Researcher: The target is a HAD family phosphatase from Actinomycetes, and the sequence shown may be only one domain of it. The binder is a 71-residue minibinder.
Target: MSSQEVPRFAAVLNRVRTLALAADAVVFDLDGVVREFDTEPTRLAANSLGLESEQFVGVLFAPDVMAKVVVGDTSFAEWADLSHRKLVELGAEPESALAALRRWEDHRGMPIRETADLIEELDAIGTPVFVFTNGTDNVANEMRQVGLAHLVDSVLNSAELGVAKPDPRAYAAAHAAIEARAGHPLERSAVVFTDDREDNVTAAQAFGWQAVAFVAD
Starting binder: SDFADLTGAEFIQMLKDEFEDFLDSQDEFDESTHHELNNKLAKFLREKGFPQPDFAVNPQAQLLMELHENR

Co-folded model of the target and the binder:
């Protein structure tokens, strides 16, 4: 065992494993559950442009733009072009700004090994697994970059659904997609869901899924 | 719409002001603090009409923690 293999999520993953024994589908959030991010790439990108982190983060993640990105009304590519223009307006050299954005885009997280291991167990016994994320239209590319390519075809993405968790319509759309994959209706109580956001878990429970908060031991 | 008139730095300053009391209440900034701030930040922006992708919330939360530690 490497120095970084101390269990972090044994309790919640054991609970999900137990519930999965009677489930028709198991649904995982992506960020904070299946992958986790390193924050250093953001700081390094800002520093490479001589910008304060407030300027860089505030420009990239303007909340009104992000609200359109998360439901697919603005593409990830359109967001990247806008971000590049805004960085140049702040005084960044255009080629340097593009390089900083590309470097930032190349660091899309790391799989959470404990969760990946459970997903492999579920796959081995034939339990359907889905990933339900508040993401962007770039999420499939990101998952391929970080060793999650095998899950790409089972992603339920807010940017494709046009609606994000915890909106009740997001769960209705996700459930319909799961039923379409199964080829028949599924009871809501036969779906197990785990997410690290408390409001997402509460909304899933209200919809009728068996939802568990994804928290560290 | 109200956030459309803020510069990036002004937006971050507004978030700093909003979460100052929460961060002041934390003994140490650890994984639990980052997790809880992520939850609060995503909820705050959504309630203002701005649902967020997760990739935006993480760096915002981390930045707020770093700025608070360095004040």
């Amino acid at each position: 065992m490497s120095s970084q293999e101390v269990p972090r999520f044994a309790a919640v993953l054991n609970r999900v494993r137990t519930l999965a024994l009677a489930a028709d589908a198991v649904v995982f959030d992506l960020d904070g559950v299946v992958r986790e991010f390193d924050t250093e790439p953001t700081r390094l990108a800002a520093n490479s442009l001589g910008l304060e982190s407030e300027q860089f983060v505030g420009v990239l993640f303007a909340p009104d733009v992000m609200a359109k990105v998360v439901v697919g009304d603005t593409s990830f590519a359109e967001w990247a072009d806008l971000s590049h223009r805004k960085l140049v307006e702040l005084g960044a050299e255009p080629e340097s700004a593009l390089a900083a954005l590309r470097r930032w885009e190349d660091h899309r997280g790391m799989p959470i090994r404990e969760t990946a291991d459970l997903i492999e167990e579920l796959d081995a016994i034939g339990t359907p697994v889905f990933v339900f994320t508040n993401g962007t239209d770039n999420v499939a590319n990101e998952m391929r970059q970080v060793g999650l390519a095998h899950l790409v075809d089972s992603v339920l993405n807010s940017a494709e659904l046009g609606v994000a968790k915890p909106d009740p319509r997001a769960y209705a759309a996700a459930h319909a997609a799961i039923e379409a994959r199964a080829g028949h209706p599924l009871e809501r109580s036969a779906v197990v869901f785990t997410d690290d956001r408390e409001d997402n878990v509460t909304a899933a429970q209200a919809f009728g899924w068996q939802a568990v908060a994804f928290v560290a031991d | 719409s109200d956030f459309a008139d803020l510069t990036g730095a002004e937006f971050i300053q507004m978030l700093k002001d909003e979460f100052e009391d929460f961060l002041d209440s934390q003994d140490e900034f650890d994984e639990s603090t980052h997790h809880e701030l992520n939850n609060k930040l995503a909820k705050f922006l959504r309630e203002k009409g701005f649902p967020q992708p997760d990739f935006a919330v993480n760096p915002q939360a981390q930045l707020l923690m770093e700025l608070h530690e360095n004040r």

Researcher: What does the site look like, and how does the starting binder sit on it?

Modeller: The site mixes greasy and charged ground. Phe61, Pro63, Met66, Ala67 and Val70 form a hydrophobic patch, while Arg8, Asp31, Asp196, Arg197 and Asp199 bring charge. On the binder, Phe50, Pro51, Pro53 and Phe55 cover the patch. Glu31 pairs with the target's Arg8, Arg46 with Asp199, and Asp54 with Arg197. All of this is computed: both the complexes and their binding outcomes come from models, not from measurements.

Researcher: The first candidate is Asp54→Ser/Leu67→Lys, both in the binder's third helix. Should this pair be avoided?

Modeller: Yes, predicted binding drops sharply, and the baseline stays. Asp54 forms a salt bridge with Arg197 and a backbone hydrogen bond with Asn134, while Leu67 packs against Glu54 of the target. With the changes, the model can't settle the binder in a definite place. Serine has no charge to offer Arg197, which may contribute, but the two changes can't be separated.

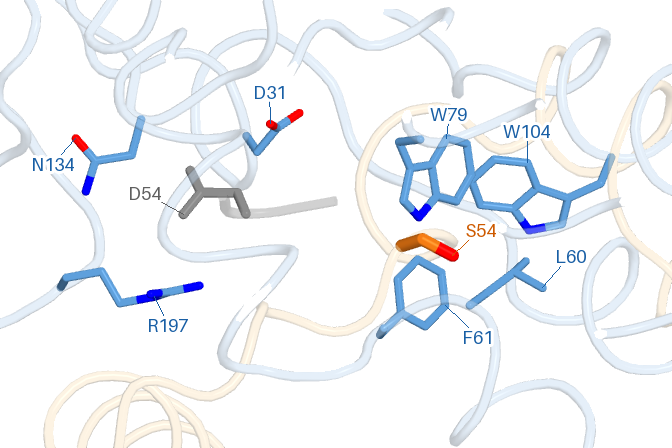
Asp54→Ser (old side chain gray, new one orange, target residues blue), with the variant laid onto the earlier pose near Asp31, Asn134 and Arg197. The close-ups each come from a single predicted structure, whose polar contacts are dashed; the discussion ignores those that don't recur across predictions.

Researcher: I'm curious whether Phe50→Tyr/Phe55→Ala leaves the target bound more firmly than the baseline does.

Modeller: No, far less firmly, by prediction, so the baseline holds. Phe50 lies in a loop against Pro63, Asp64 and Ala67; Phe55, on helix 3, fills a pocket lined by Phe61, Met66, Trp79, Trp104 and Thr136. Again no definite placement emerges. Tyrosine brings a polar hydroxyl to a greasy spot and alanine gives up a large aromatic surface; either could matter.

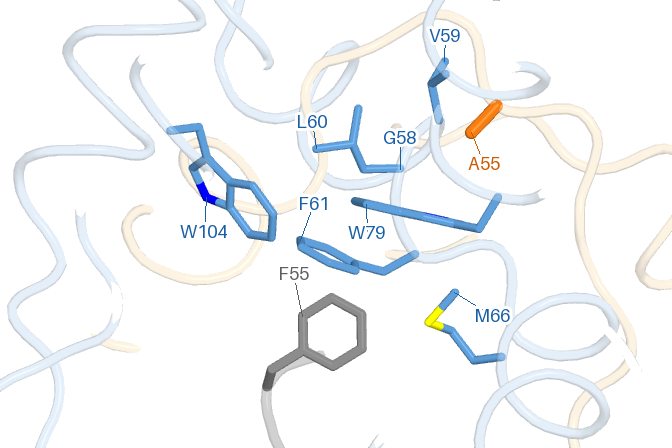
Phe55→Ala, with the variant laid onto the earlier pose near Phe61, Met66, Trp79 and Trp104.

Researcher: Does the Phe3→Asp/Pro53→Leu variant bind the target less well than the baseline?

Modeller: Yes, much less well in the predictions, and it is dropped. Phe3 rests on Pro63, and Pro53 on Met66, Val70 and Gly135. In the new model the binder sits differently, and neither Asp3 nor Leu53 keeps a steady contact. Aspartate is a poor match for a hydrophobic proline, though that alone may not explain the shift.

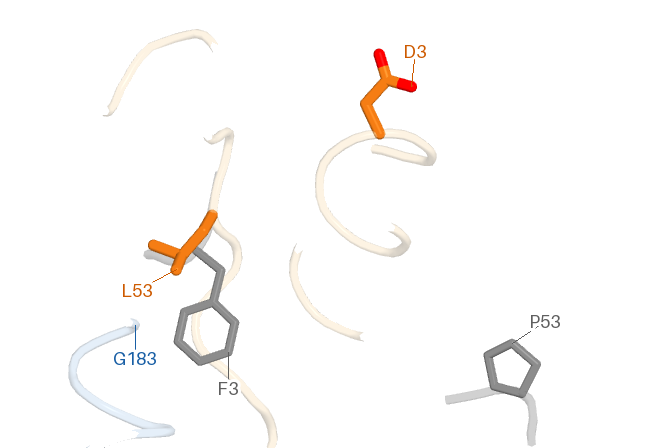
Pro53→Leu and Phe3→Asp, with the old binder laid onto the new pose, near Gly183.

Researcher: Should Gly49→Ala/Leu63→Phe be avoided?

Modeller: Yes, the expected binding falls a long way, and the baseline is unchanged. Gly49 has only a faint contact with Ala67, whereas Leu63 packs on Ser53 and Val57. In the candidate the whole pose moves: Ala49 lands on Ala180 and Phe63 touches nothing steadily. Phenylalanine may simply be too bulky for leucine's place, but Ala49 could share the blame.

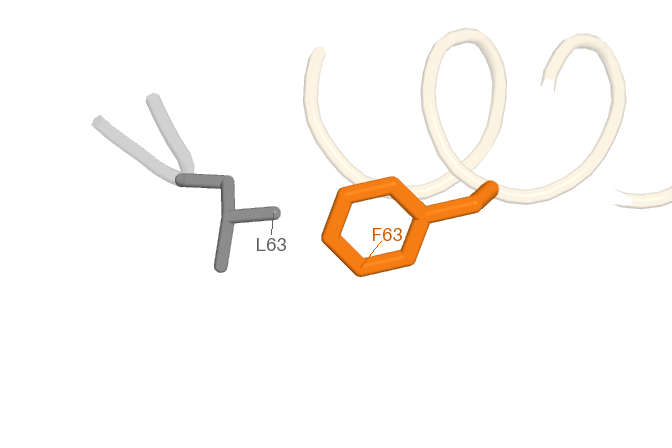
Leu63→Phe, with the old binder laid onto the new pose and no target residue close enough to be drawn.

Researcher: Now Phe50→Ile/Phe55→Ala, which repeats the alanine with a different partner. Does it leave the target bound more firmly?

Modeller: Yes, more firmly, by prediction, and both changes carry forward into a new baseline. Ile50 keeps its packing on Pro63 but loses Asp64 and Ala67. Ala55 leaves the aromatic pocket and rests on Phe37 instead. Nearby, Glu31 gains packing on Ala216 and Ala42 on Arg197, while His35 loses a hydrogen bond to the backbone of Asp196. The comparison with Tyr50 is clean: beside Ala55, isoleucine is strongly preferred, perhaps because it is wholly nonpolar. What Ala55 does alone remains unknown.

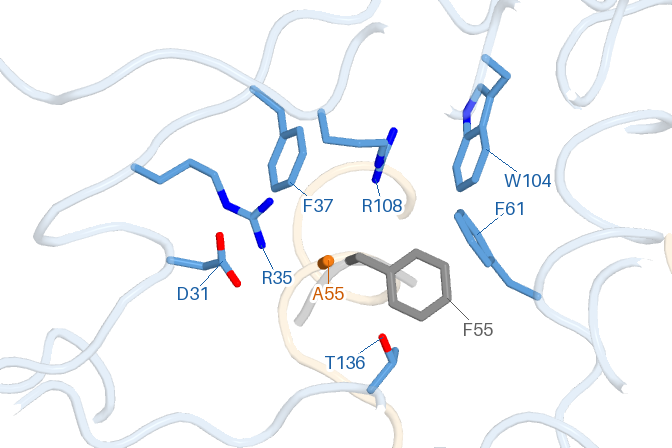
Phe55→Ala, near Phe37, Phe61, Trp104 and Arg108.

Researcher: Does the Glu31→Leu/Ile50→Arg variant bind less well than this new baseline?

Modeller: Yes, far less well, as modelled, so Glu31 and Ile50 stay. Glu31, on helix 2, pairs with Arg8 and packs on Ala216; Ile50 packs on Pro63. The candidate finds no reliable position. Leucine can't pair with Arg8, and arginine puts charge against a hydrophobic proline, so either loss is plausible.

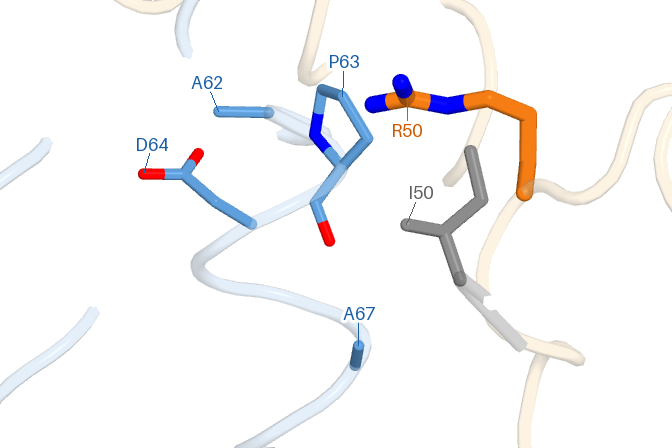
Ile50→Arg, with the variant laid onto the earlier pose near Pro63, Asp64 and Ala67.

Researcher: Should Gln52→Phe/Asp54→Gln be avoided?

Modeller: Yes, a large drop is predicted, and the baseline stands. Gln52 hydrogen-bonds to the backbone of Phe61 and packs on Met66, and Asp54 holds Arg197. Once more the binder has no trustworthy placement. Glutamine is polar but uncharged, so it can't replace the salt bridge, a loss that Asp54→Ser shared.

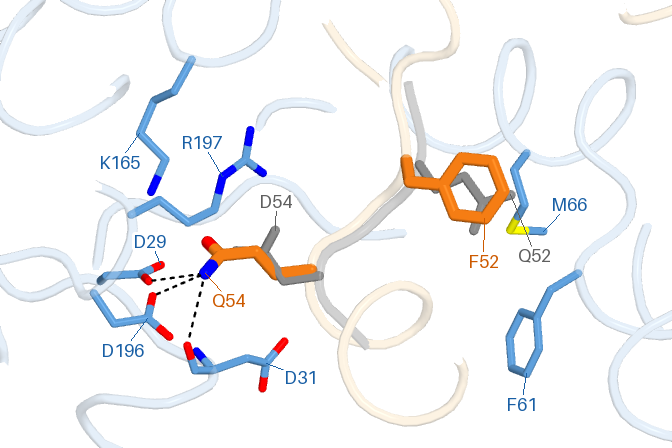
Asp54→Gln and Gln52→Phe, near Asp31, Phe61, Met66 and Arg197.

Researcher: I'd like your view on a gentler pair, Val57→Ala/Glu66→Asp. Is the target held more firmly?

Modeller: No, much less firmly, by prediction, and neither change is kept. Residue 57 has only a marginal contact with Arg197, before and after. Glu66 hydrogen-bonds to Thr39 and packs on it; Asp66 has no steady contact. Aspartate is shorter, so it may not reach. That looks small for so large a fall, and the contacts don't fully account for it.

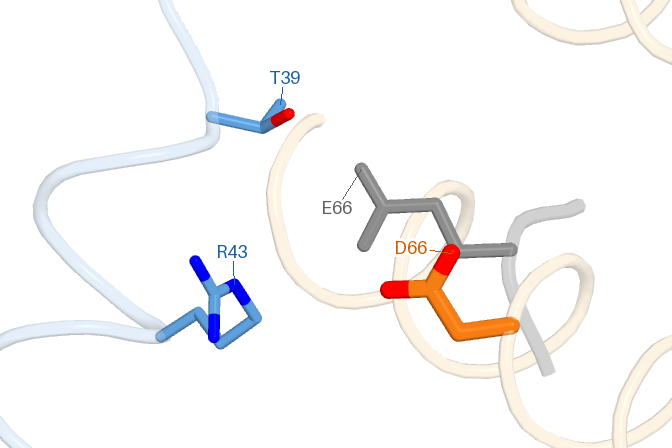
Glu66→Asp, near Thr39 and Arg43.

Researcher: Does Glu31→Arg/Arg46→Gln bind less well than the baseline?

Modeller: Yes, far less well in the computed ranking; the baseline remains. Both positions carry salt bridges, Glu31 with Arg8 and Arg46 with Asp199. The candidate has no dependable pose. Arg31 would set positive charge against positive charge, and Gln46 has none for Asp199, so both changes probably hurt.

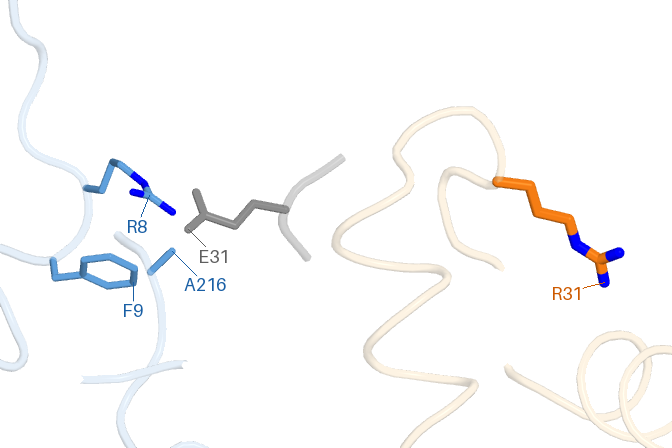
Glu31→Arg, with the variant laid onto the earlier pose near Arg8, Phe9 and Ala216.

Researcher: Glu31→Ala/Ala55→Val is next. Should it be avoided?

Modeller: Yes, predicted binding is much poorer, and the baseline is kept. Ala31 loses Arg8 and Ala216 altogether. Val55 still packs on Phe37, but elsewhere Glu66 lets go of Thr39. The missing charge at 31 is a likely factor, though valine's part can't be ruled out.

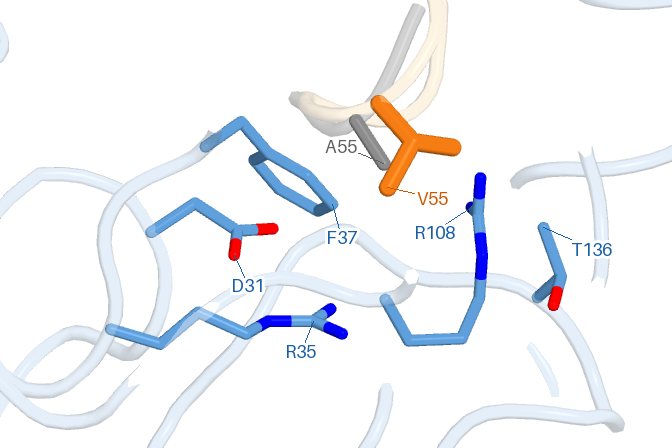
Ala55→Val, near Phe37, Arg108 and Thr136.

Researcher: And Phe11→Val/Ala55→Ile: is the target bound more firmly?

Modeller: No, far less firmly, by prediction, so both positions revert. Val11 still packs on Pro63, as Phe11 does from helix 1. Ile55 swaps Phe37 for Met66, and Pro51 loses its backbone hydrogen bond with Ala67. The bulkier side chain at 55 may disturb the neighbouring loop, but smaller Val11 is a possible culprit too.

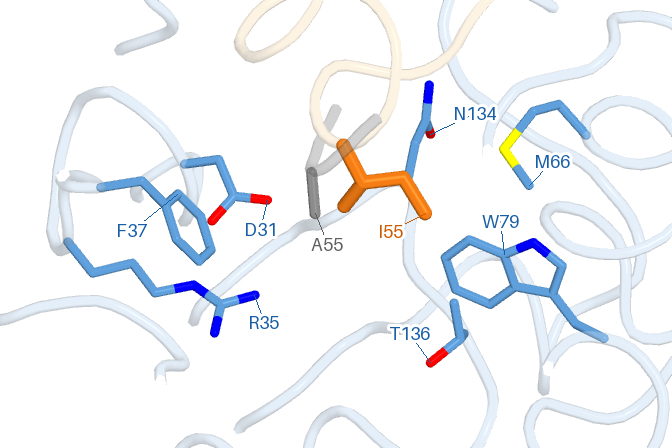
Ala55→Ile, near Phe37, Met66, Trp79 and Thr136.

Researcher: Does the Asn38→Lys/Glu66→Leu variant bind less well?

Modeller: Yes, it is predicted to be worse, though not drastically, and it goes no further. Asn38 only grazes Arg197, while Lys38 gains a salt bridge with Asp196. Leu66 still packs on Thr39 but can't make glutamate's hydrogen bond. That loss may outweigh the new salt bridge.

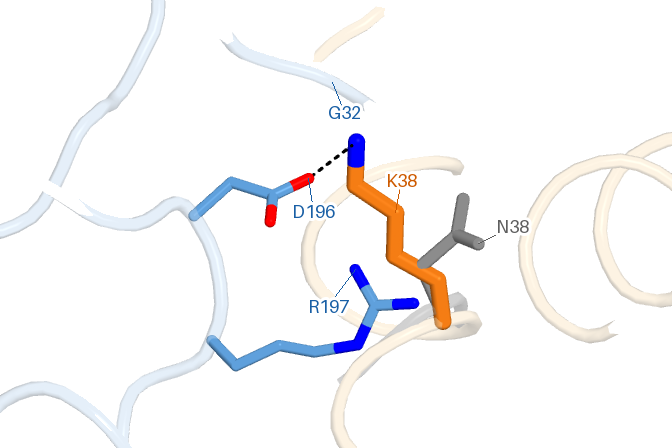
Asn38→Lys, near Gly32, Asp196 and Arg197.

Researcher: Should Lys43→Arg/Ala56→Glu be avoided?

Modeller: Not necessarily; the prediction is about level, and the baseline is retained. Arg43 forms a salt bridge with Asp199 that Lys43 lacks. Glu56 gives up Phe61 for Met66 and pairs with Arg108. Meanwhile, Pro51 loses its backbone hydrogen bond with Ala67 and its packing on Val70. The gains and losses may roughly cancel.

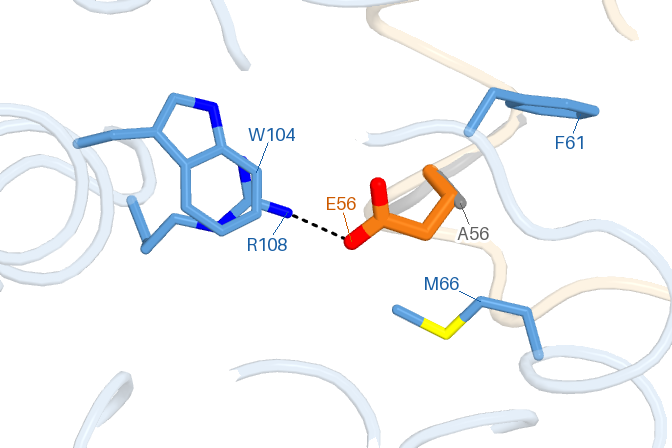
Ala56→Glu, near Phe61, Met66, Trp104 and Arg108.

Researcher: Asn58→His/Pro59→Glu changes two neighbours on helix 3. Does it leave the target bound more firmly than the baseline does?

Modeller: Yes, more firmly, by prediction, and both changes are carried forward. Asn58 hydrogen-bonds to Arg197; His58 instead hydrogen-bonds to Asp196 and to the backbone of Asp31, and packs on Asp31. Pro59 barely meets Phe61, while Glu59 packs on Phe37 and Phe61 and forms a salt bridge with Arg108. Glutamate's charge suits that arginine, but the credit belongs to the pair.

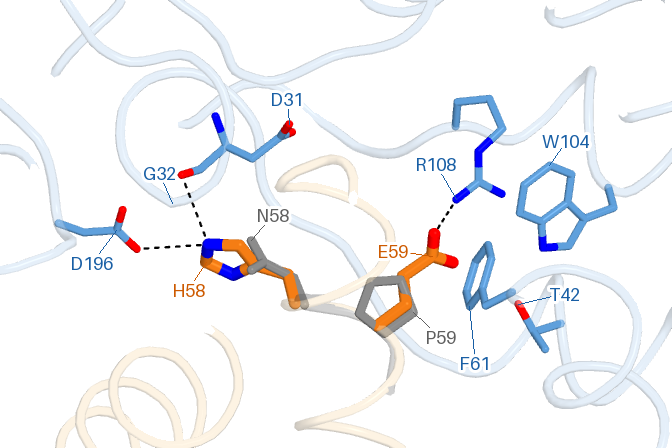
Asn58→His and Pro59→Glu, near Asp31, Phe61, Arg108 and Asp196.

Researcher: Against that baseline, does Phe11→Tyr/Gln52→Leu bind less well?

Modeller: No, it is expected to bind about as well, so the baseline doesn't change. Tyr11 still packs on Pro63. Leu52 loses the hydrogen bond to the backbone of Phe61 but packs on both Pro63 and Met66. Greasy contact may make up for the lost polar one.

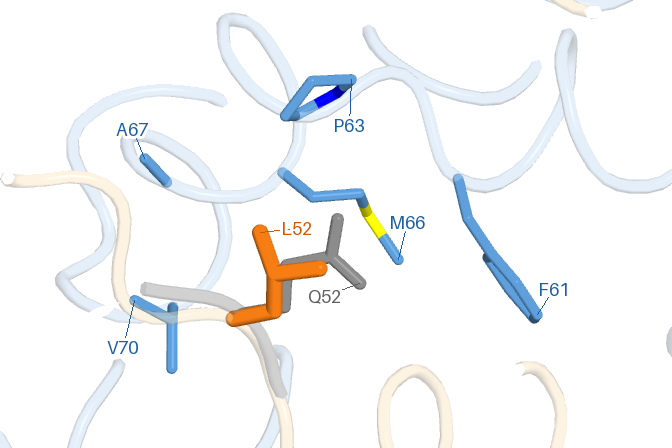
Gln52→Leu, near Phe61, Pro63, Met66 and Val70.

Researcher: Should Ser1→Gln/Leu63→Ile be avoided?

Modeller: Not necessarily; it is predicted to be neutral, and the baseline continues. Ser1 hydrogen-bonds to Asp64, and Gln1 loses that. Ile63 keeps Glu54 and Val57 but not Ser53. Isoleucine is close to leucine in size and greasiness, which probably explains the tolerance there.

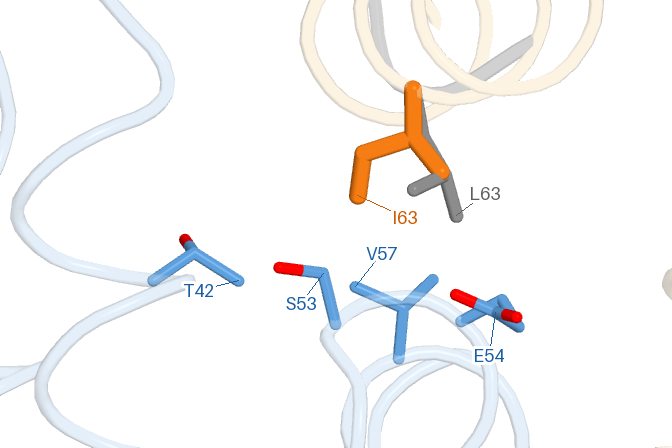
Leu63→Ile, near Ser53, Glu54 and Val57.

Researcher: Ala4→Gly/Phe11→Tyr brings the tyrosine back. Is the target held more firmly?

Modeller: No, just about as firmly, by prediction, and the baseline stays. Gly4 gains a backbone hydrogen bond to Asp64, where Ala4 has only a slight contact. Tyr11 again packs on Pro63, presumably because it keeps the aromatic ring.

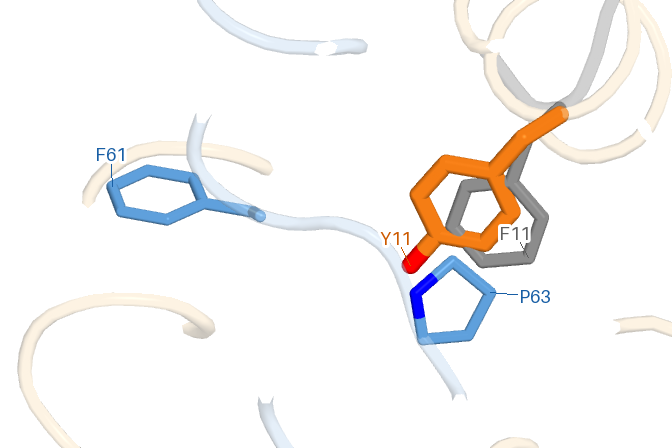
Phe11→Tyr, near Phe61 and Pro63.

Researcher: Does Pro51→Leu/Glu59→Lys bind less well than the baseline?

Modeller: Yes, predicted binding is worse, and neither change is adopted. Leu51 keeps the backbone hydrogen bond with Ala67 and adds packing on Ala67, Val70 and Ala164. Lys59 still packs on Phe37 and Phe61, but now sits near Arg108 with the same charge. That repulsion is a reasonable suspect, since Leu51 gains contacts, though the pair isn't separated.

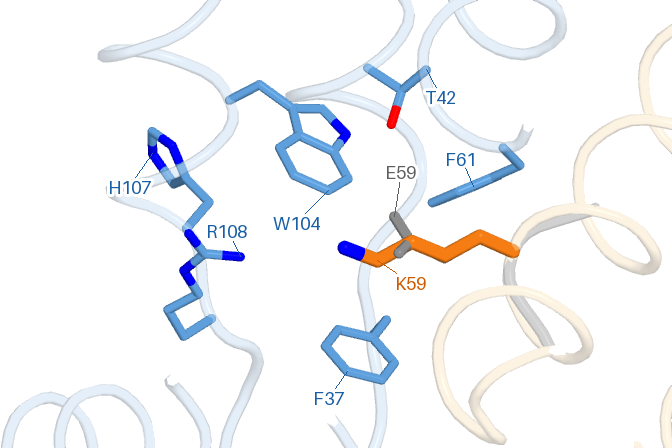
Glu59→Lys, near Phe37, Phe61, Trp104 and Arg108.

Researcher: Which candidate finishes as the best overall?

Modeller: The one carrying Phe50→Ile/Phe55→Ala and Asn58→His/Pro59→Glu. It is predicted to bind better than the starting design, with a confidently modelled interface.
Final binder: SDFADLTGAEFIQMLKDEFEDFLDSQDEFDESTHHELNNKLAKFLREKGIPQPDAAVHEQAQLLMELHENR

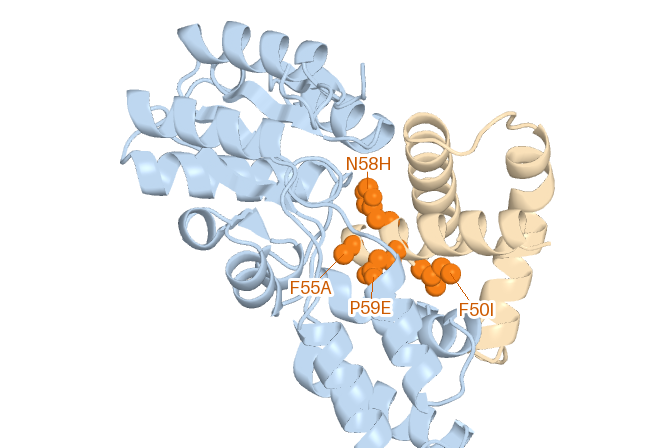
The whole final complex, with the target pale blue, the binder pale orange and the side chains that differ from the start as orange spheres.

Researcher: So what does this target want from a binder?

Modeller: The predictions favor matching charge at the rim and keeping the middle greasy and compact. Position 31 wants glutamate facing Arg8: leucine, arginine and alanine all come with large losses, though always beside another change. Position 54 wants aspartate for Arg197, as neither serine nor glutamine fares well. Arginine at 46 suits Asp199, and glutamate at 59 suits Arg108, where lysine looks unwise. Histidine at 58 arrives together with Glu59, so its own share is unknown.

Near Pro63, position 50 favors isoleucine over tyrosine, and arginine looks risky. Position 11 accepts phenylalanine or tyrosine. Position 63 takes leucine or isoleucine, while phenylalanine there is doubtful. At 55, alanine is the safer choice beside Ile50, since valine and isoleucine both appear in much weaker candidates. Glutamate at 66 seems worth keeping for Thr39.

The main things to avoid are like charges facing Arg8 or Arg108, lost salt bridges, and polar or charged groups pushed against Pro63. Most changes were tried in pairs, so these are leanings to test one at a time, and whether any of these designs really binds is still unknown.